The target is a bacterial replication protein, and the sequence used here may cover just one domain of it.

Target sequence: MLRFPLEDLRKLGQLRGGINEGERMRHLFWRLNFLLLSGATNSAQMYHEAAALSSELDTRWSYRSKELMTLYSKAKSYEAGERVEFGGKSFAPLYTPKNDTLINLFQISQQEQEQLKTIISTDEAQKRRRERDRLRDEERRRAAGQLEREAYEANSLSRQKPWEAMGMSRAKWYRLGKPSPQQNSETSPSPITNGEASAVALQAARCKAV

Starting binder, a helical minibinder of 77 residues: MSPEDRRRVAQAVALYLKIDRQMMNGQALDEGYMRRFKALWPNFSEEMRAEFARILMEKHGVEPERIAQFVDYIMDQ

Backbone model:
Amino acid sequence: MLRFPLEDLRKLGQLRGGINEGERMRHLFWRLNFLLLSGATNSAQMYHEAAALSSELDTRWSYRSKELMTLYSKAKSYEAGERVEFGGKSFAPLYTPKNDTLINLFQISQQEQEQLKTIISTDEAQKRRRERDRLRDEERRRAAGQLEREAYEANSLSRQKPWEAMGMSRAKWYRLGKPSPQQNSETSPSPITNGEASAVALQAARCKAV
Amino acid sequence: MSPEDRRRVAQAVALYLKIDRQMMNGQALDEGYMRRFKALWPNFSEEMRAEFARILMEKHGVEPERIAQFVDYIMDQ
Repeated sequence: MLRFPLEDLRKLGQLRGGINEGERMRHLFWRLNFLLLSGATNSAQMYHEAAALSSELDTRWSYRSKELMTLYSKAKSYEAGERVEFGGKSFAPLYTPKNDTLINLFQISQQEQEQLKTIISTDEAQKRRRERDRLRDEERRRAAGQLEREAYEANSLSRQKPWEAMGMSRAKWYRLGKPSPQQNSETSPSPITNGEASAVALQAARCKAV
Repeated sequence: MSPEDRRRVAQAVALYLKIDRQMMNGQALDEGYMRRFKALWPNFSEEMRAEFARILMEKHGVEPERIAQFVDYIMDQ
């Protein structure tokens, strides 16, 4: 499943103790782009969402609505199901940057990436995958001597999407700072099957970053 | 491509990068850069457009989808 970096951009602002005026419009623009791309908002509500995000970024700062006309135009095209043709390929009208583009744009340091879930370099993603694989291999070796006795008693639990569990939109959930009833992060392992064996289940492989 | 075609491709690349930087920062796009790009682009052959995209992808690391999405936007303005 493709994850949008909405939570990470909000986290980035928190890690930096706020966002400088020269960077507030950049943050607003990209957070709106990902809200639109995910379907959490639309062109009809876009400027209402912009006002809420602007207040979150800095209560004394006002965005310039002209700067958002790019997104408004592209959101209307996206909602109409239009595509952009280039070089024989078809693309979404809204912007779909790679992680490395966002890292360069926001000048996200390695230390900051360690605190993020989705806006991380390929190297950092591979590092996390190797560590998960190492831990899974250690658990598999330990469990191999016990598997035959306990295989039938094992169960699995599905991963939760906190905004769905609370019956609110993703955009609202992110704006509210991830309300407390949902404490599990989306980086948690997610076996999504009923009756699946416990820690020996290989559903964790589906949760590898990439 | 003629040497003049190559110079026009280089101009379009430079304009694209200036406007793309403004867009990526959520800034108002310079109307002069926009007009100059819009004056060049319709006159590009398929060979010139391919070279434009190649330079952006290979020398500047611009994703193909970003080129498509942004050129489409510039030309609609």

The site spans a helical face of the target bearing Trp30, Thr70 and Lys74, strands bearing Phe86 and Phe91, and a loop from Ala92 to Lys98. In the starting design, the end of binder helix 1 sat by target Trp30, while helix 4 reached the strands, the loop and Lys74.

All structures and effects were computed, not measured, with each effect judged by comparing predicted interfaces. Each step was made on the best design so far, called the baseline, and compared with it.

## Step 1: E65D

E65D, near the start of binder helix 4, was predicted to destabilize the complex severely. Glu65 had rested against target Phe91, and with aspartate the binder could not be placed reliably. Aspartate keeps the charge but is one methylene shorter, so reach may have mattered in this particular background, though no dependable contacts were available to show it. The change was dropped.

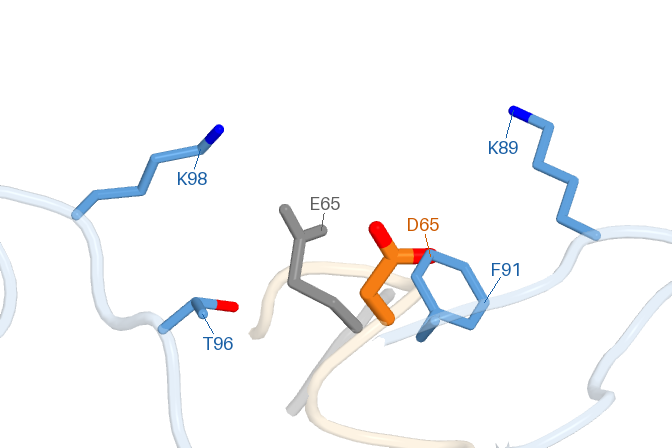
E65D laid onto the earlier design's pose, with the old side chain in gray, the new one in orange, and target Lys89, Phe91, Thr96 and Lys98 in blue. Only one of the repeated predictions is pictured each time, with dashes for its possible hydrogen bonds; a bond that most other predictions lack is treated as absent in the text.

## Step 2: N25Y and Y73T

Combining N25Y in helix 1 with Y73T in helix 4 left predicted binding about the same. Binder Asn25 had hydrogen-bonded to target Arg26, whereas Tyr25 lay against Arg26 and Leu105. Binder Tyr73 had hydrogen-bonded to target Thr70 and packed against it and Lys74; the smaller Thr73 hydrogen-bonded to Lys74 instead. The salt bridge from binder Asp72 to that lysine was lost. Gains and losses may have cancelled, or neither change may have mattered much. Neither was kept.

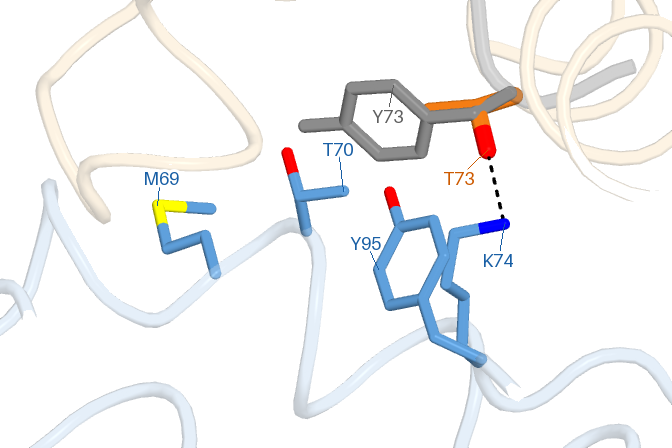
Y73T beside target Met69, Thr70, Lys74 and Tyr95.

## Step 3: M24W and A53Y

With M24W in helix 1 and A53Y in helix 3, the modelled interface deteriorated sharply. Binder Met24 had packed against target Trp30 and Leu105, with a backbone hydrogen bond to Trp30, and binder Ala53 had touched target Phe86. The variant had no trustworthy binding position. Large, rigid rings may have crowded one or both spots, but the blame cannot be divided between them. Both changes were discarded.

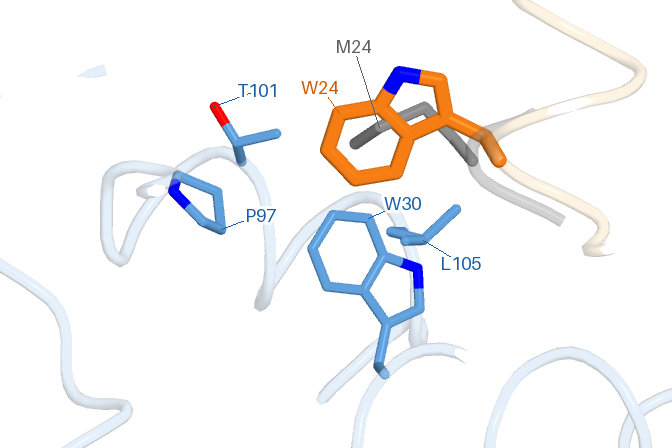
M24W among target Trp30, Pro97, Thr101 and Leu105.

## Step 4: A53R

A53R, alone in helix 3, made predicted binding much weaker. Where the alanine's methyl group had met target Phe86, arginine brought a long, charged chain, and the prediction no longer settled on a convincing complex. A plausible reading is that this spot beside an aromatic ring suits a small nonpolar residue, which would also fit step 3. Ala53 stayed.

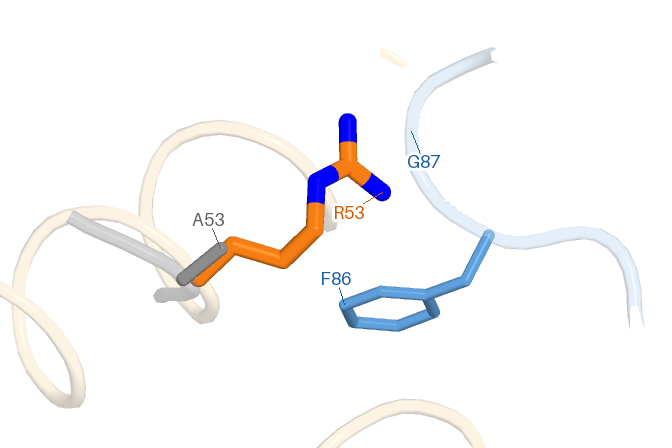
A53R next to target Phe86 and Gly87.

## Step 5: A68F

The predicted effect of A68F, in helix 4, was strongly negative. Binder Ala68 had nestled against both Phe86 and Phe91 of the target, and with phenylalanine the binder's placement became uncertain. Aromatic rings often pair well, but here there was probably too little room for another between the helix and the strands. The starting design remained the baseline.

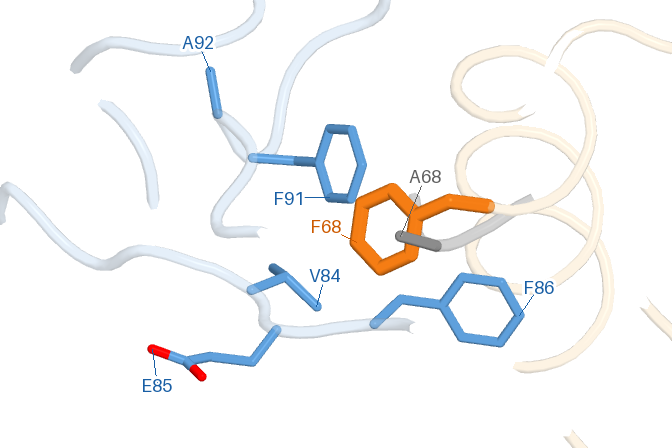
A68F with target Val84, Phe86, Phe91 and Ala92.

## Step 6: M23Y

M23Y, in helix 1, improved the modelled interface greatly. Binder Met23 had leaned on target Tyr95, whereas Tyr23 lay against Phe29, Trp30, Thr70 and Lys74. Its broad ring probably filled this partly aromatic patch of the helical face better than the slim methionine had.

Elsewhere, binder Ala28 came against target Lys66, and binder Glu63 and Glu65 against Tyr95. The salt bridge from binder Asp72 to target Lys74 disappeared, a loss the design evidently could afford. M23Y entered the baseline.

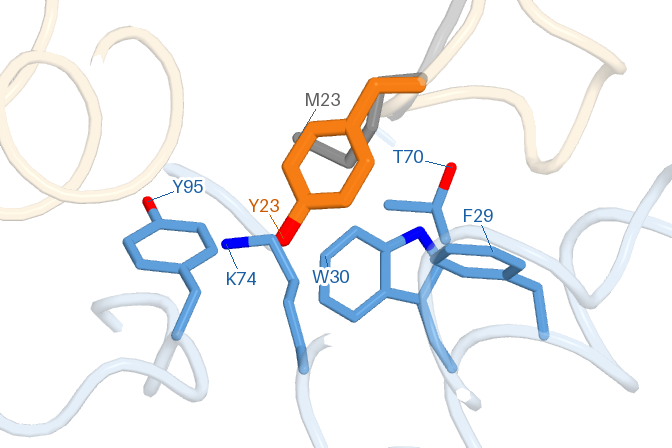
M23Y amid target Phe29, Trp30, Thr70, Lys74 and Tyr95.

## Step 7: P64E

Predicted affinity rose with P64E, at the start of helix 4. Binder Pro64 had only grazed target Phe91. Glu64 packed against both Phe91 and Lys89 and formed a salt bridge with the lysine, although binder Tyr73 lost its packing against target Lys74. Glutamate seems to suit this edge of the site because its methylenes can lie by the ring while its carboxylate meets a positive charge. The change was carried forward.

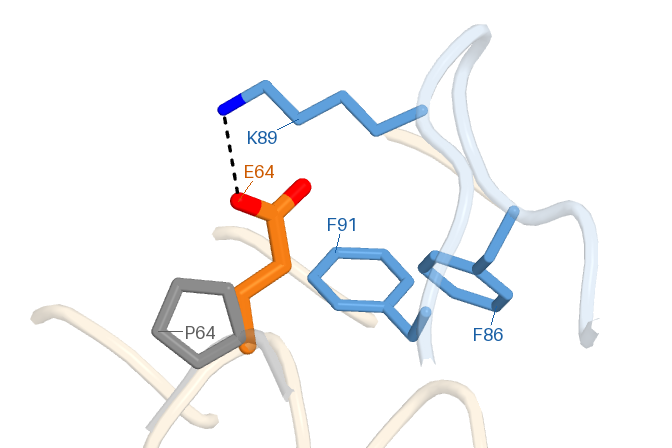
P64E alongside target Phe86, Lys89 and Phe91.

## Step 8: A28W

A28W, in the loop after helix 1, had an essentially neutral predicted effect. Binder Ala28 had touched target Lys66, and tryptophan kept that contact while also reaching Met69. There was apparently room for bulk here, but the added contact may have been too peripheral to help. The baseline kept alanine.

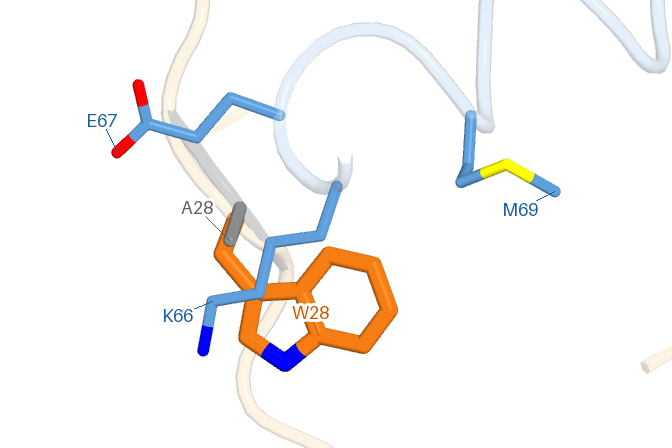
A28W near target Lys66, Glu67 and Met69.

## Step 9: D72V

After D72V in helix 4, predicted affinity was roughly unchanged. Valine rested on target Val84 just as aspartate had, and since this baseline already lacked the salt bridge to target Lys74, removing the charge probably cost little. Nearby contacts were reshuffled: binder Leu29 met target Thr70, binder Tyr73 traded target Ser73 for Lys74, and binder Ala53 parted from target Phe86. The change was not adopted.

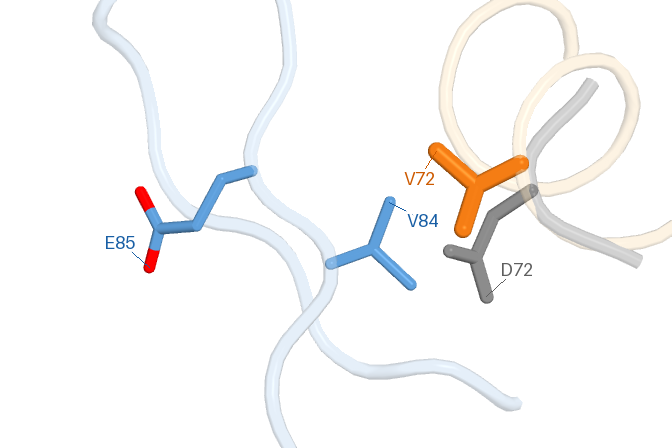
D72V beside target Val84 and Glu85.

## Step 10: R66I

Predicted affinity fell steeply with R66I, in the first turn of helix 4. Binder Arg66 had packed against target Tyr95 and hydrogen-bonded to it, while isoleucine merely brushed Thr96 and Pro97. The binder also shifted. Its Tyr23 left target Trp30 and Lys74 and gained Tyr95, its Met24 lost Tyr95, and its Asp72 regained the salt bridge to Lys74.

Isoleucine branches close to the backbone, and that shape may have fitted poorly in the helix or against the target loop, disturbing contacts as far away as helix 1. Arg66 was retained.

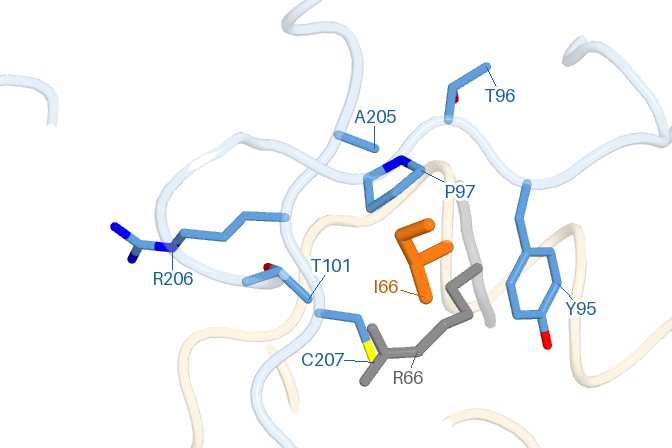
R66I with target Tyr95, Thr96, Pro97 and Thr101.

## Step 11: Q69N and F70Y

Together, Q69N and F70Y in helix 4 were predicted to stabilize the complex. Binder Asn69 preserved glutamine's hydrogen bonds to the backbone of target Ala92 and Leu94, along with its packing against Pro93 and Tyr95. It no longer packed against Ala92, but added packing and a backbone hydrogen bond with Lys74. Binder position 70 stayed marginal, with phenylalanine skimming target Thr70 and Lys74 and tyrosine skimming Trp30 and Tyr95.

Binder Asp72 recovered its salt bridge to target Lys74, while binder Tyr23 lost that lysine and Arg66 lost its hydrogen bond to target Tyr95. The shorter amide may have drawn the helix closer, but neither change was tested alone. Both joined the baseline.

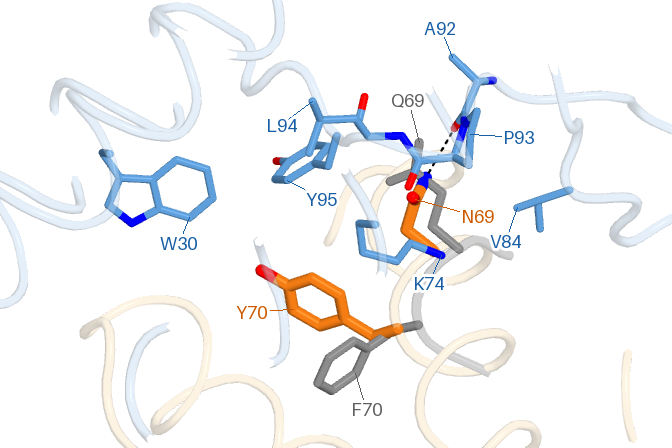
Q69N and F70Y among target Trp30, Lys74, Ala92, Pro93, Leu94 and Tyr95.

## Step 12: M24V and R66V

M24V in helix 1, paired with R66V in helix 4, gave far weaker predicted binding. Binder Val24 kept methionine's contacts with target Trp30 and Leu105 but did not reach Tyr95. Val66 still touched Tyr95, as arginine had. Nearby, however, binder Glu63 lost its packing against Tyr95 and its hydrogen bonds to target Tyr95 and Thr101. New contacts from binder Tyr23 to target Lys74 and from binder Tyr73 to target Thr70 did not compensate.

Shorter reach at position 24, branching at position 66 as in step 10, or both could account for the result. The pair was set aside.

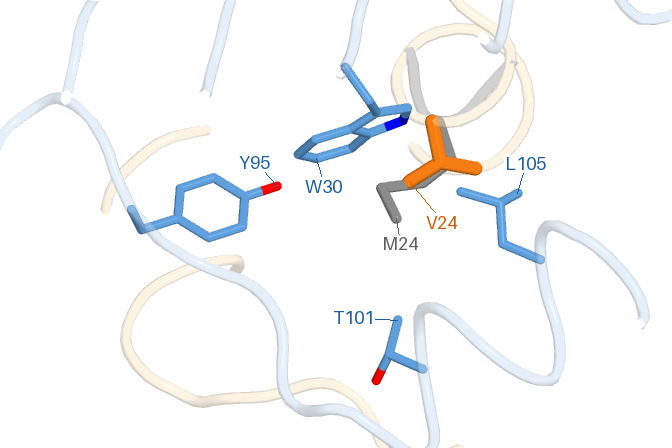
M24V near target Trp30, Tyr95, Thr101 and Leu105.

## Step 13: R66P and A68P

When R66P and A68P were placed in helix 4, the modelled interface deteriorated greatly. Like the residues they replaced, Pro66 touched target Tyr95 and Pro68 touched Phe86 and Phe91. Binder Asn69 lost its packing against target Lys74, and binder Val71 against Phe86, but these modest losses hardly explain so large an effect. Proline lacks the backbone hydrogen that a helix uses for bonding, so strain is a likely cause, particularly beyond the first turn. Neither proline was kept.

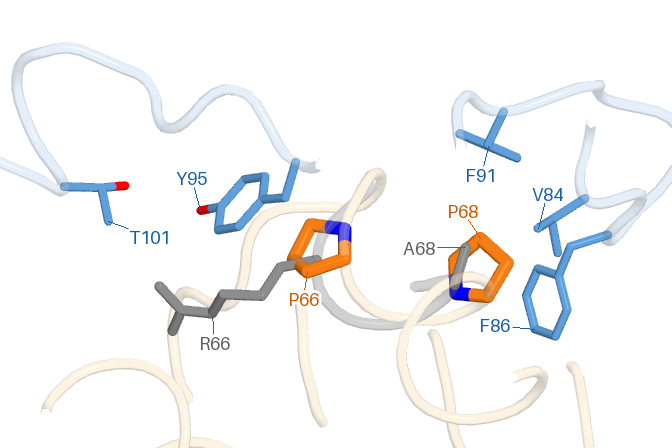
R66P and A68P with target Val84, Phe86, Phe91, Tyr95 and Thr101.

## Step 14: E65D and R66A

Predicted binding held about level with E65D and R66A, both in helix 4. Like glutamate, binder Asp65 packed against target Phe91 and Tyr95 and hydrogen-bonded to the Thr96 backbone. Ala66 maintained arginine's contact with Tyr95, and binder Glu63 gained one with target Pro97.

E65D had been very damaging in step 1, so its cost seems to depend on context: either the changes adopted since then or the accompanying alanine may have accommodated it. Arginine was also dispensable here, which suggests that the earlier trouble at position 66 owed more to shape or helix preference than to lost charge. The baseline stayed as it was.

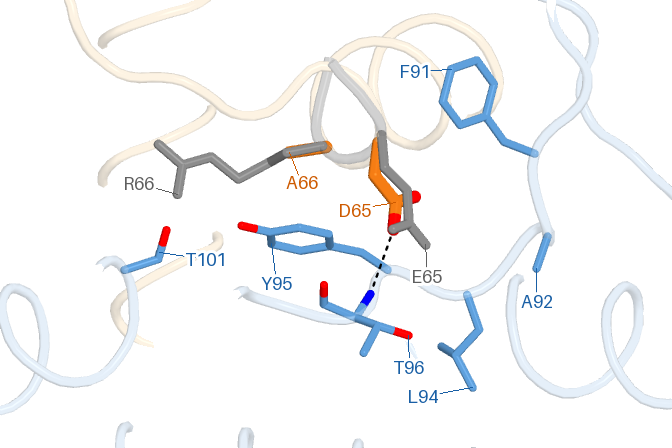
E65D and R66A beside target Phe91, Tyr95, Thr96 and Thr101.

## Step 15: Y70L

Y70L, in helix 4, had a positive predicted effect. Binder Tyr70 had made only glancing contact with target Trp30 and Tyr95, and leucine had no consistent contact with the target at all. Meanwhile, binder Tyr23 gained packing against target Tyr95, and binder Arg66 recovered its hydrogen bond to the same residue. The benefit was probably indirect, with the smaller side chain letting its neighbors settle around Tyr95. The change was kept.

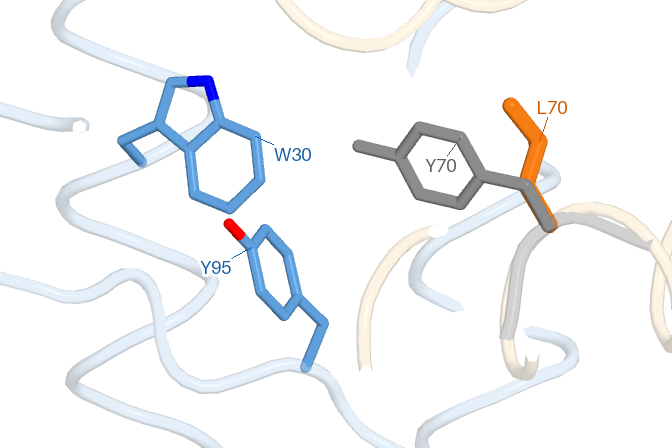
Y70L with target Trp30 and Tyr95.

## The resulting design

The best design carried M23Y, P64E, Q69N and F70L relative to the start. Its interface was modelled with confidence, and its predicted binding was much stronger than that of the starting binder.

Final sequence: MSPEDRRRVAQAVALYLKIDRQYMNGQALDEGYMRRFKALWPNFSEEMRAEFARILMEKHGVEEERIANLVDYIMDQ

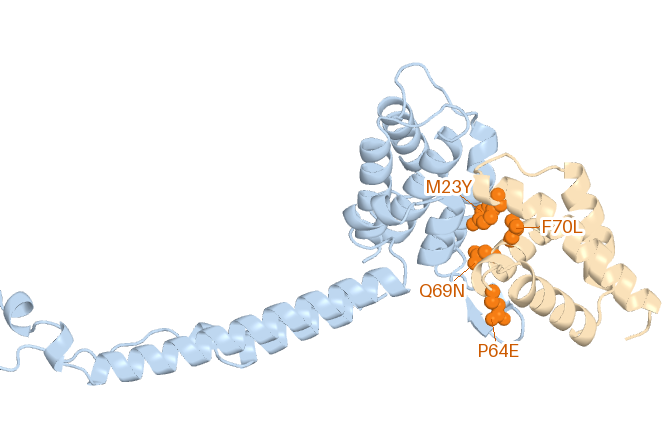
The whole final complex, with the target in pale blue, the binder in pale orange, and the side chains that differ from the start as orange spheres.

## What this target wants from a binder

On the target's helical face, the predictions favor an aromatic residue at binder position 23, where tyrosine met target Phe29, Trp30, Thr70 and Tyr95. Beside it they support a flexible methionine at 24, although alternatives were tried only in pairs. At the strands, they favor small residues at binder positions 53 and 68 against target Phe86, and glutamate at 64 to pair with target Lys89.

Along the target loop, the favored arrangement surrounds Tyr95 with binder Glu63, Glu65 and Arg66, while an amide at 69 hydrogen-bonds to the loop's backbone. At binder position 70, leucine is preferred to tyrosine despite having no steady contact. Positions 28 and 72 appear tolerant, as do 25 and 73 when changed together.

The predictions argue against bulky side chains at binder positions 53 and 68 and isoleucine at 66. From paired changes, they also caution against valine at 66 and prolines within helix 4. Shortening Glu65 calls for care, since it was tolerated in one background and heavily penalized in another.